Designing a nanobody against an Eggerthella YlxR family protein

How do you cover a greasy patch of protein when charged and polar side chains crowd its edges? Burying hydrocarbon pays, but burying a charge without a partner is costly. A largely helical face of a YlxR family protein from an unclassified Eggerthella posed this problem for a 120-residue nanobody.

The target sequence: MEKRTKQRTCIECRKACQKGELIRIVRTPDGQVEYDPSGKANGRGAYLCSLACLEKALQTHKLDKALRMKVNEEDNERIAQEVMSAVLD

The starting nanobody: QVQLVESGGGLVQPGGSLRLSCAASGFTIGDYVMSWVRQAPGEGFEWVSSIFRDGWTIDGDSAKGRFTTSRDDAKNTLYLQMSNLQPEDTGVYYCATNNDKSFADLDLSWGQGTQVTVSS

The predicted pose of the binder on its target:
Amino acid sequence: MEKRTKQRTCIECRKACQKGELIRIVRTPDGQVEYDPSGKANGRGAYLCSLACLEKALQTHKLDKALRMKVNEEDNERIAQEVMSAVLD
Amino acid sequence: QVQLVESGGGLVQPGGSLRLSCAASGFTIGDYVMSWVRQAPGEGFEWVSSIFRDGWTIDGDSAKGRFTTSRDDAKNTLYLQMSNLQPEDTGVYYCATNNDKSFADLDLSWGQGTQVTVSS
Repeated sequence: MEKRTKQRTCIECRKACQKGELIRIVRTPDGQVEYDPSGKANGRGAYLCSLACLEKALQTHKLDKALRMKVNEEDNERIAQEVMSAVLD
Repeated sequence: QVQLVESGGGLVQPGGSLRLSCAASGFTIGDYVMSWVRQAPGEGFEWVSSIFRDGWTIDGDSAKGRFTTSRDDAKNTLYLQMSNLQPEDTGVYYCATNNDKSFADLDLSWGQGTQVTVSS
């Protein structure tokens, strides 16, 4: 018996949520950082439970630690753009 | 009760400028991510820009370099300063926010929208 509902912890608030309720940011094998709306992209993932948590994590550079890479301000802007565009879709 | 009221739209010539306003009541806009969204005739919605609670703004591709999003917390009002307007910017402009902190929910309120028309 294993859990079929995957849970992940938000890197900002530490709340455990079902994976489908979370924003996934991924470090791809090529070393790029991007928003992963599918949840299936290859690479190391970091999860955030809300826009408020995304905002604070970007401001405080928590993605750097979670993804083990430097995440610069151009990356932050692109991530936020990708997330906001997806909310309307 | 939550209410958003957009204003400031109008008819302008290409290259012109407009400032849109979104007056909010029933909640404090500084506690939420606030967004501008637009819809051209016969098309879907396009995200224009957002301002985060700390004042950080992000712009969609259509707004970069031309539009500035700001808010006045004392007046509980969101603004969109548009410059160098082109016919492609024609549409109805809405402000929007989420009802709670959930990622998937920008449905707190959409105002009635304000019409922007750019034509010679």

Residues are numbered sequentially along each chain, without an antibody numbering scheme. All structures and outcomes here were computed, by predicting each complex and assessing its interface, and none was measured.

At the start, the nanobody's CDR2 lay across the target helices bearing Glu55 and Met84, framework residues met target Leu88, and CDR3 reached target Ile23 and Val87. Each mutant was built from and compared with the template, meaning the best design so far. Substitutions are always in the nanobody.

Mutant 1. S35G removed a CDR1 side chain that grazed target Met84, and F52Y added a hydroxyl to a CDR2 ring resting against target Glu55. The pair was predicted to be very damaging. No reliable binding pose emerged, so contacts could not explain the result. A poorly accommodated hydroxyl or a loosened backbone might have been responsible.

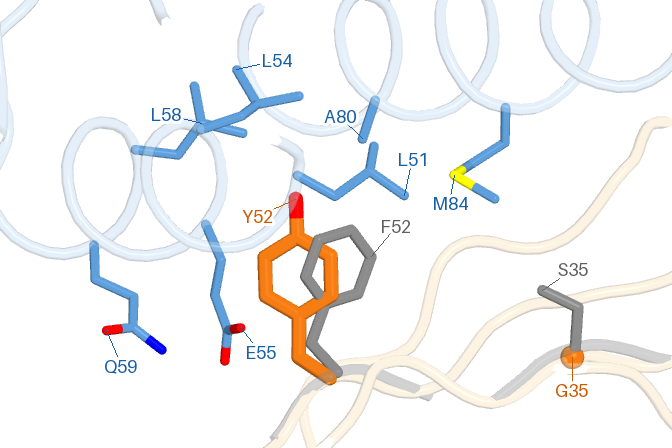
F52Y and S35G laid onto the template's pose near target Leu51, Glu55 and Met84, with old side chains gray, new ones orange and target residues blue. The close-ups each come from a single predicted structure, whose polar contacts are dashed; the discussion ignores those that don't recur across predictions.

Mutant 2. F52W and I58F enlarged two CDR2 residues, Phe52 beside target Glu55 and Ile58 against target Ala80 and Met84. This mutant was expected to be a weaker binder. Trp52 reached target Leu54, Leu58, Ala80 and Met84 as well as Glu55, while Phe58 met target Glu77 and Ala80. The nanobody's Trp56 lost its hold on those last two, suggesting that the bigger rings crowded their neighbour.

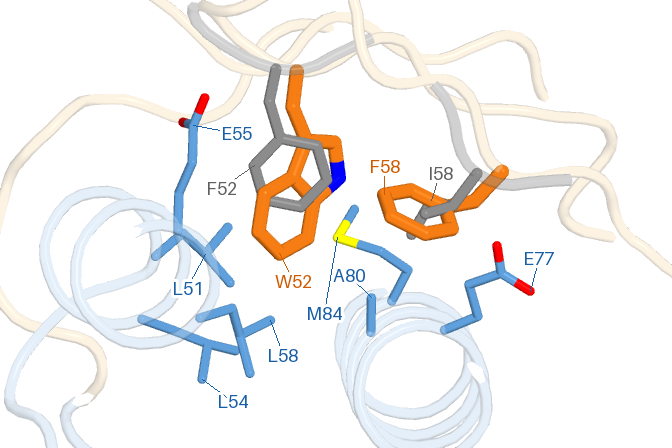
F52W and I58F among target Leu54, Glu55, Leu58, Glu77, Ala80 and Met84.

Mutant 3. R53P replaced a CDR2 arginine that formed a salt bridge with target Glu55 and hydrogen-bonded to the backbone of target Ala52. I58V trimmed the side chain over target Ala80 and Met84. The mutant was predicted to bind better and became the template. Pro53 only brushed Glu55, Val58 sat against target Ala80 and Gln81, and the nanobody's Val33 picked up target Leu51. A stiffer loop or a closer fit may have outweighed the lost salt bridge, though neither substitution was tested alone.

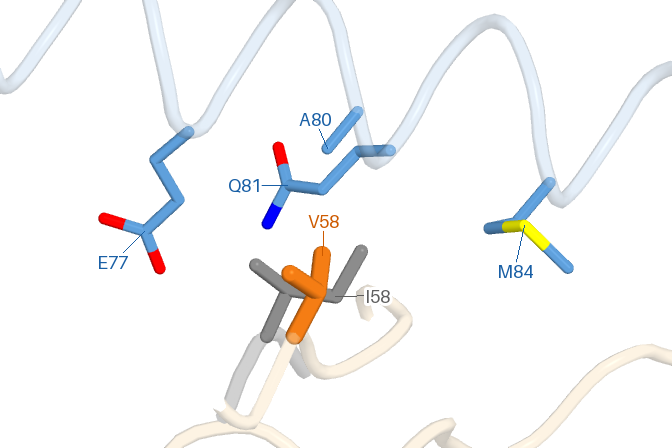
I58V beside target Glu77, Ala80, Gln81 and Met84.

Mutant 4. In CDR3, S102H changed a serine in faint contact with target Cys49 and Ser50, and L106D put a charge in place of a leucine touching target Val87. Predicted binding was about the same, and the template stayed. Neither new residue held a steady contact, and the nanobody's Phe103 lost a backbone hydrogen bond to target Cys49. These interactions apparently contributed little.

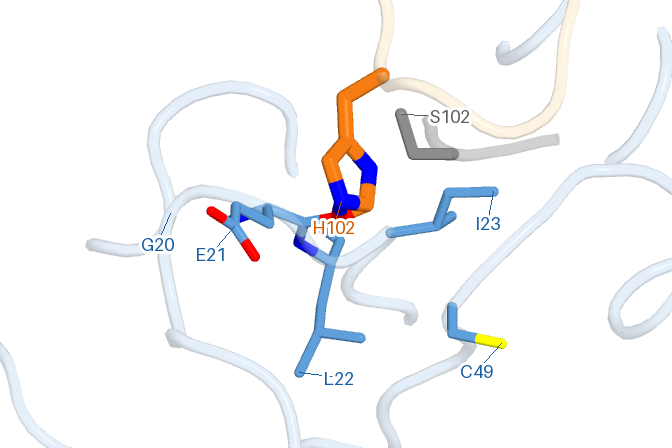
S102H near target Glu21, Ile23 and Cys49, with the template laid onto the mutant's pose.

Mutant 5. S50G, F52H and D54Y all fell in CDR2. The nanobody's Ser50 had skimmed target Met84, while Phe52 and Asp54 lay against target Glu55, Asp54 also bonding to it through the backbone. The trio was predicted to bind far worse. Without a dependable pose the cause remained unclear, although a polar histidine could be a poor stand-in for a phenyl ring.

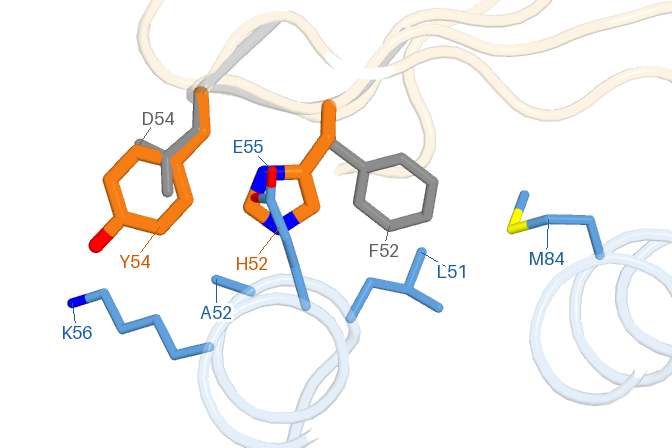
D54Y and F52H laid onto the template's pose near target Leu51, Glu55, Lys56 and Met84.

Mutant 6. V33M lengthened a CDR1 residue touching target Leu51 and Met84. F103V shrank a CDR3 ring that nestled against target Ile23, Val83 and Val87 and made the backbone bond to Cys49. A much weaker binder was expected from this combination. Val103 made no lasting contact, Met33 moved to target Glu55, and the nanobody's Asp54 lost its grip on that glutamate. Giving up hydrophobic packing in two places was the likely cost.

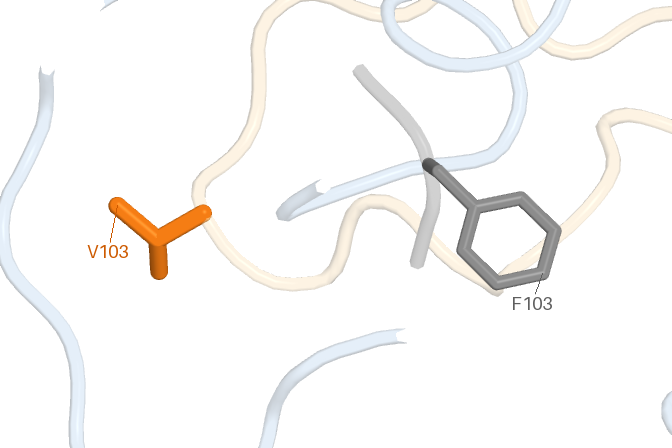
F103V with the template laid onto the mutant's pose, and no target residue close enough to be drawn.

Mutant 7. F52T and D54L replaced two CDR2 residues touching target Glu55, and V58Y put a ring where valine met target Ala80 and Gln81. Together they were predicted to be severely damaging. The complex had no trustworthy pose to interpret. Every mutant that replaced Phe52 had now fared worse, which hinted at a need for that ring, but each had carried other substitutions too.

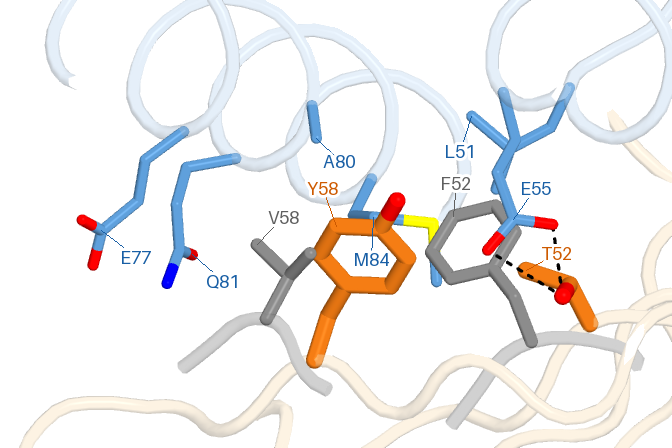
V58Y and F52T near target Leu51, Glu55, Ala80, Gln81 and Met84.

Mutant 8. D54N neutralized the CDR2 aspartate sitting close to the like charge of target Glu55, and L106T shortened the CDR3 leucine on target Val87. The pair was predicted to be tolerated, with no real gain, and was not kept. Asn54 retained the backbone bond and added a side-chain hydrogen bond to Glu55, while Thr106 let go of the target. The effects may have cancelled, or both may have been small.

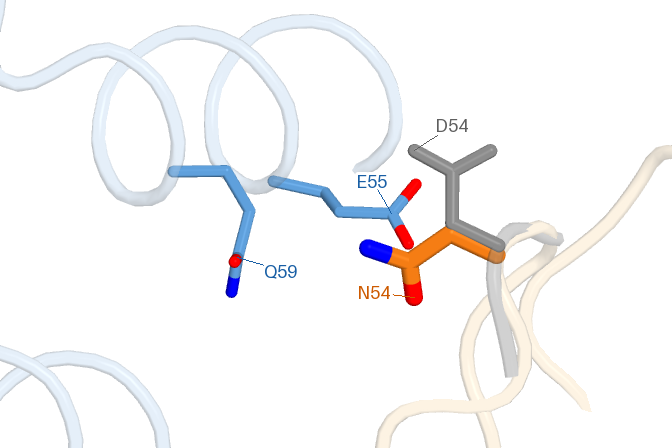
D54N beside target Glu55 and Gln59.

Mutant 9. D54R, on its own, reversed the charge of the same aspartate next to target Glu55. It was predicted to be advantageous and was carried forward. Arg54 kept the backbone bond, stretched along target Glu55, Lys56 and Gln59, and hydrogen-bonded to Gln59. The nanobody's Asp100 also gained contact with target Leu51. No salt bridge appeared, so the benefit probably came from longer reach together with relief of charge repulsion.

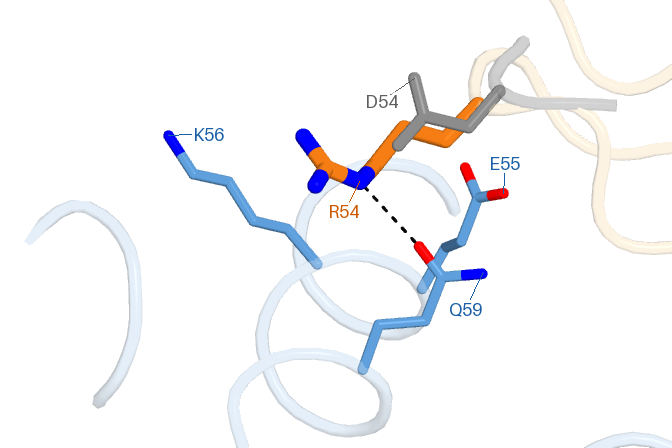
D54R with target Glu55, Lys56 and Gln59.

Mutant 10. W56L cut down a CDR2 tryptophan that spanned target Glu55, Leu58, Asn76, Glu77 and Ala80. D100E extended a CDR3 aspartate that touched target Ser50 and Leu51 and hydrogen-bonded to the backbone of Leu51 and Ala52. The result was expected to be a stronger binder, and it took over as template. Leu56 held only Glu55, backbone bond included, and Glu100 kept its contacts except the bond to Ala52. Elsewhere, the nanobody's Phe52 gained target Leu51 and its Ser50 gained target Met84. The contacts gave no clear explanation, though a smaller residue may have let CDR2 settle.

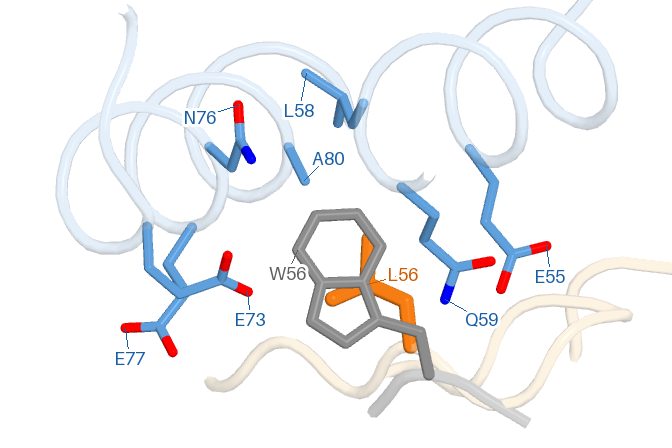
W56L near target Glu55, Leu58, Asn76, Glu77 and Ala80.

Mutant 11. L106I reshaped the CDR3 leucine on target Val87, and D107S changed a neighbour with no stable target contact. The mutant was predicted to bind about as well as the template, which stayed. Ile106 touched target Leu51 as well as Val87, and Ser107 remained unengaged. Trading one aliphatic shape for another seemed to matter little here.

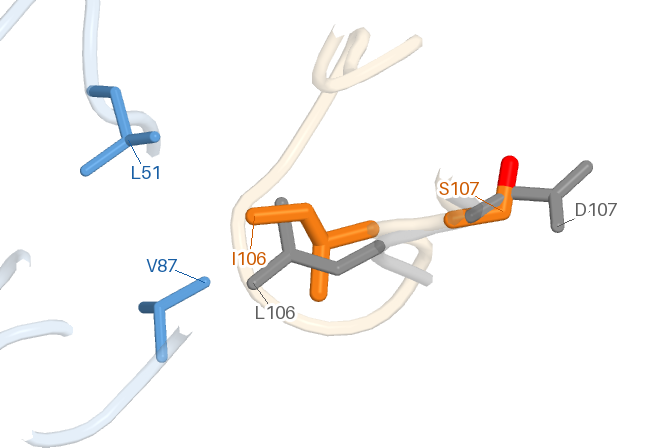
L106I and D107S near target Leu51 and Val87.

Mutant 12. S102A removed the hydroxyl from the CDR3 serine grazing target Cys49 and Ser50, while A104F enlarged an alanine touching target Glu21. This pair was predicted to bind worse. Phe104 spread over target Gly20, Glu21 and Leu22, Ala102 lost contact, and Phe103 gave up its backbone bond to target Cys49. Mutant 4 had lost that bond harmlessly, so a bulky ring against a partly polar edge was the more plausible burden.

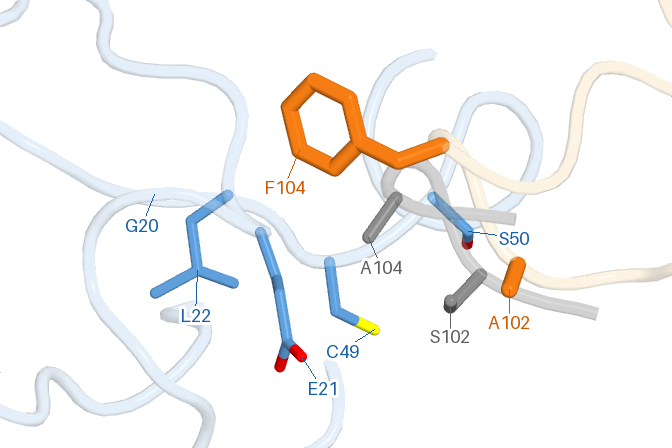
A104F and S102A near target Gly20, Glu21, Leu22, Cys49 and Ser50.

Mutant 13. N98L, S102N and L106I were combined in CDR3. Asn98 had touched target Leu51, Ser102 had lightly met target Cys49 and Ser50, and Leu106 had rested on target Val87. The set was predicted to be advantageous and became the template. Leu98 reached target Leu88, Asn102 met target Glu21, and Ile106 stayed on Val87. Phe103 gained target Val83 while losing the Cys49 bond. Replacing an amide with hydrocarbon on a greasy surface plausibly helped, but no mutant isolated that effect.

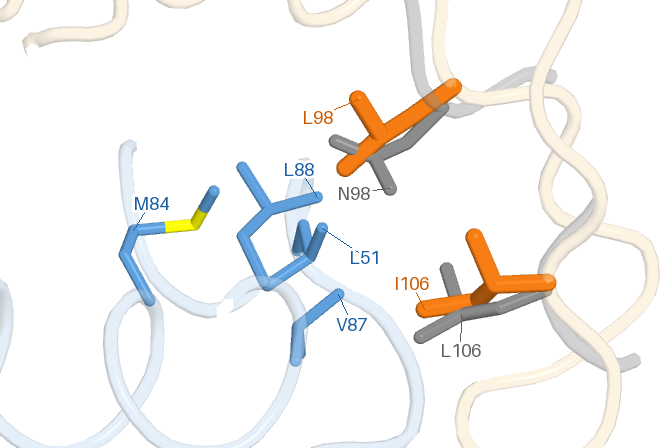
N98L and L106I with target Leu51, Met84, Val87 and Leu88.

Mutant 14. T57I in CDR2 and N99D in CDR3 altered residues with no steady hold on the target. Predicted binding was essentially unchanged, and neither was adopted. Both positions stayed out of contact. The nanobody's Asp61 gained a hydrogen bond to target Gln81 and the Phe103 bond to target Cys49 returned, apparently without benefit.

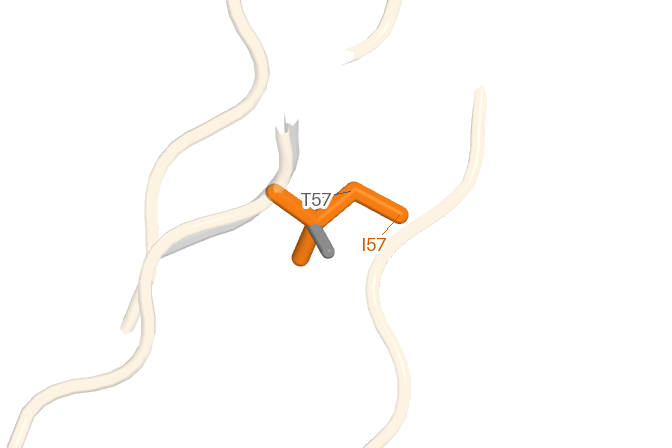
T57I, with no target residue near enough to be drawn.

Mutant 15. Y32H swapped a CDR1 ring that made no consistent contact with the target. It was predicted to be tolerated but no better, so the template stood. His32 did not engage the target either, which probably explained the indifference.

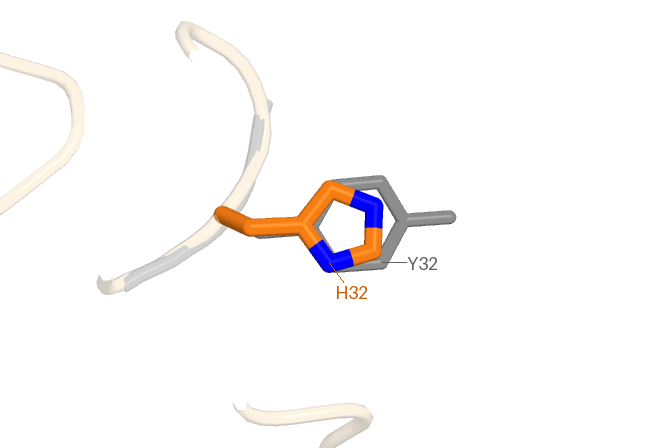
Y32H, with no target residue close enough to appear.

Mutant 16. V33I added a methyl group to the CDR1 valine on target Leu51, alongside N99D at the unengaged CDR3 position. The mutant was expected to be neither a stronger nor a weaker binder and was set aside. Ile33 kept Leu51, Asp99 stayed clear, and the hydrogen bonds seen in mutant 14 reappeared. Valine seemed already large enough for this contact.

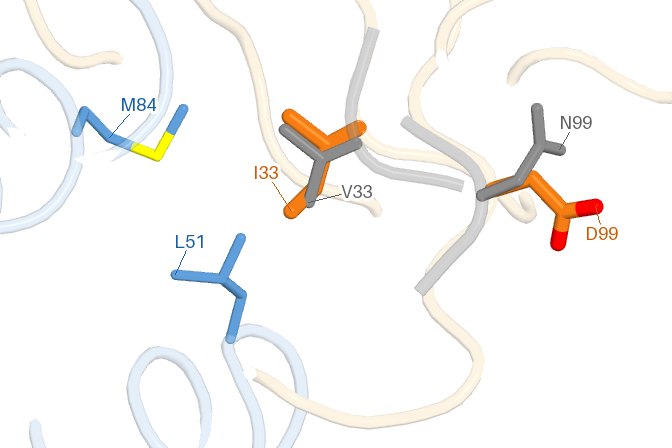
V33I and N99D near target Leu51 and Met84.

The best design overall was mutant 13, carrying R53P, D54R, W56L, I58V, N98L, D100E, S102N and L106I. It was predicted to bind far better than the starting nanobody, with a confidently modelled interface.

Its sequence: QVQLVESGGGLVQPGGSLRLSCAASGFTIGDYVMSWVRQAPGEGFEWVSSIFPRGLTVDGDSAKGRFTTSRDDAKNTLYLQMSNLQPEDTGVYYCATLNEKNFADIDLSWGQGTQVTVSS

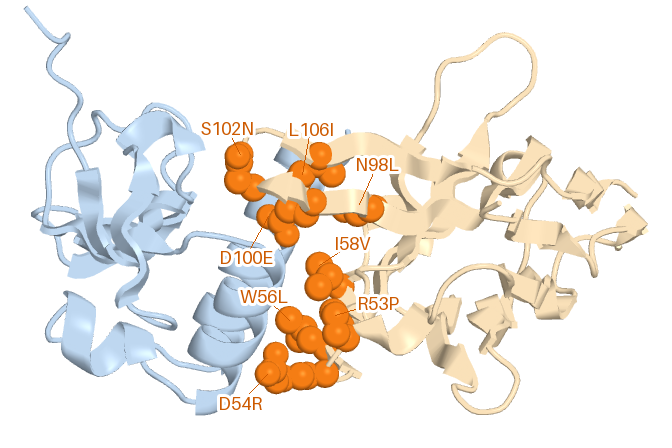
The whole final complex, with the target pale blue, the nanobody pale orange and side chains that differ from the start shown as orange spheres.

The predictions favored well-fitted hydrophobic cover for target Ile23, Leu51, Val83, Met84, Val87 and Leu88. Nanobody Trp47, Phe52 and Phe103 supplied the rings, supported by aliphatic Val33, Val58 and Leu98. The case for the phenylalanines rested on combined substitutions, and Trp47 was never varied.

At the polar rim, the models favored a CDR2 whose backbone hydrogen-bonded to target Glu55 through positions 54 to 56, with a long, positive arginine in place of aspartate at 54. Pro53 and a modest leucine at 56 accompanied predicted gains, as did Glu100, whose side chain bonded to the backbone of target Leu51. Positions 32, 57, 99, 106 and 107 appeared forgiving.

The predictions argued against replacing Phe52, shrinking Phe103 while lengthening Val33, or adding aromatic bulk at 58 or 104, although each warning came from mutants with several substitutions. On this target, touching more residues did not reliably improve predicted binding, and matching side-chain size and chemistry to the local surface was the better guide.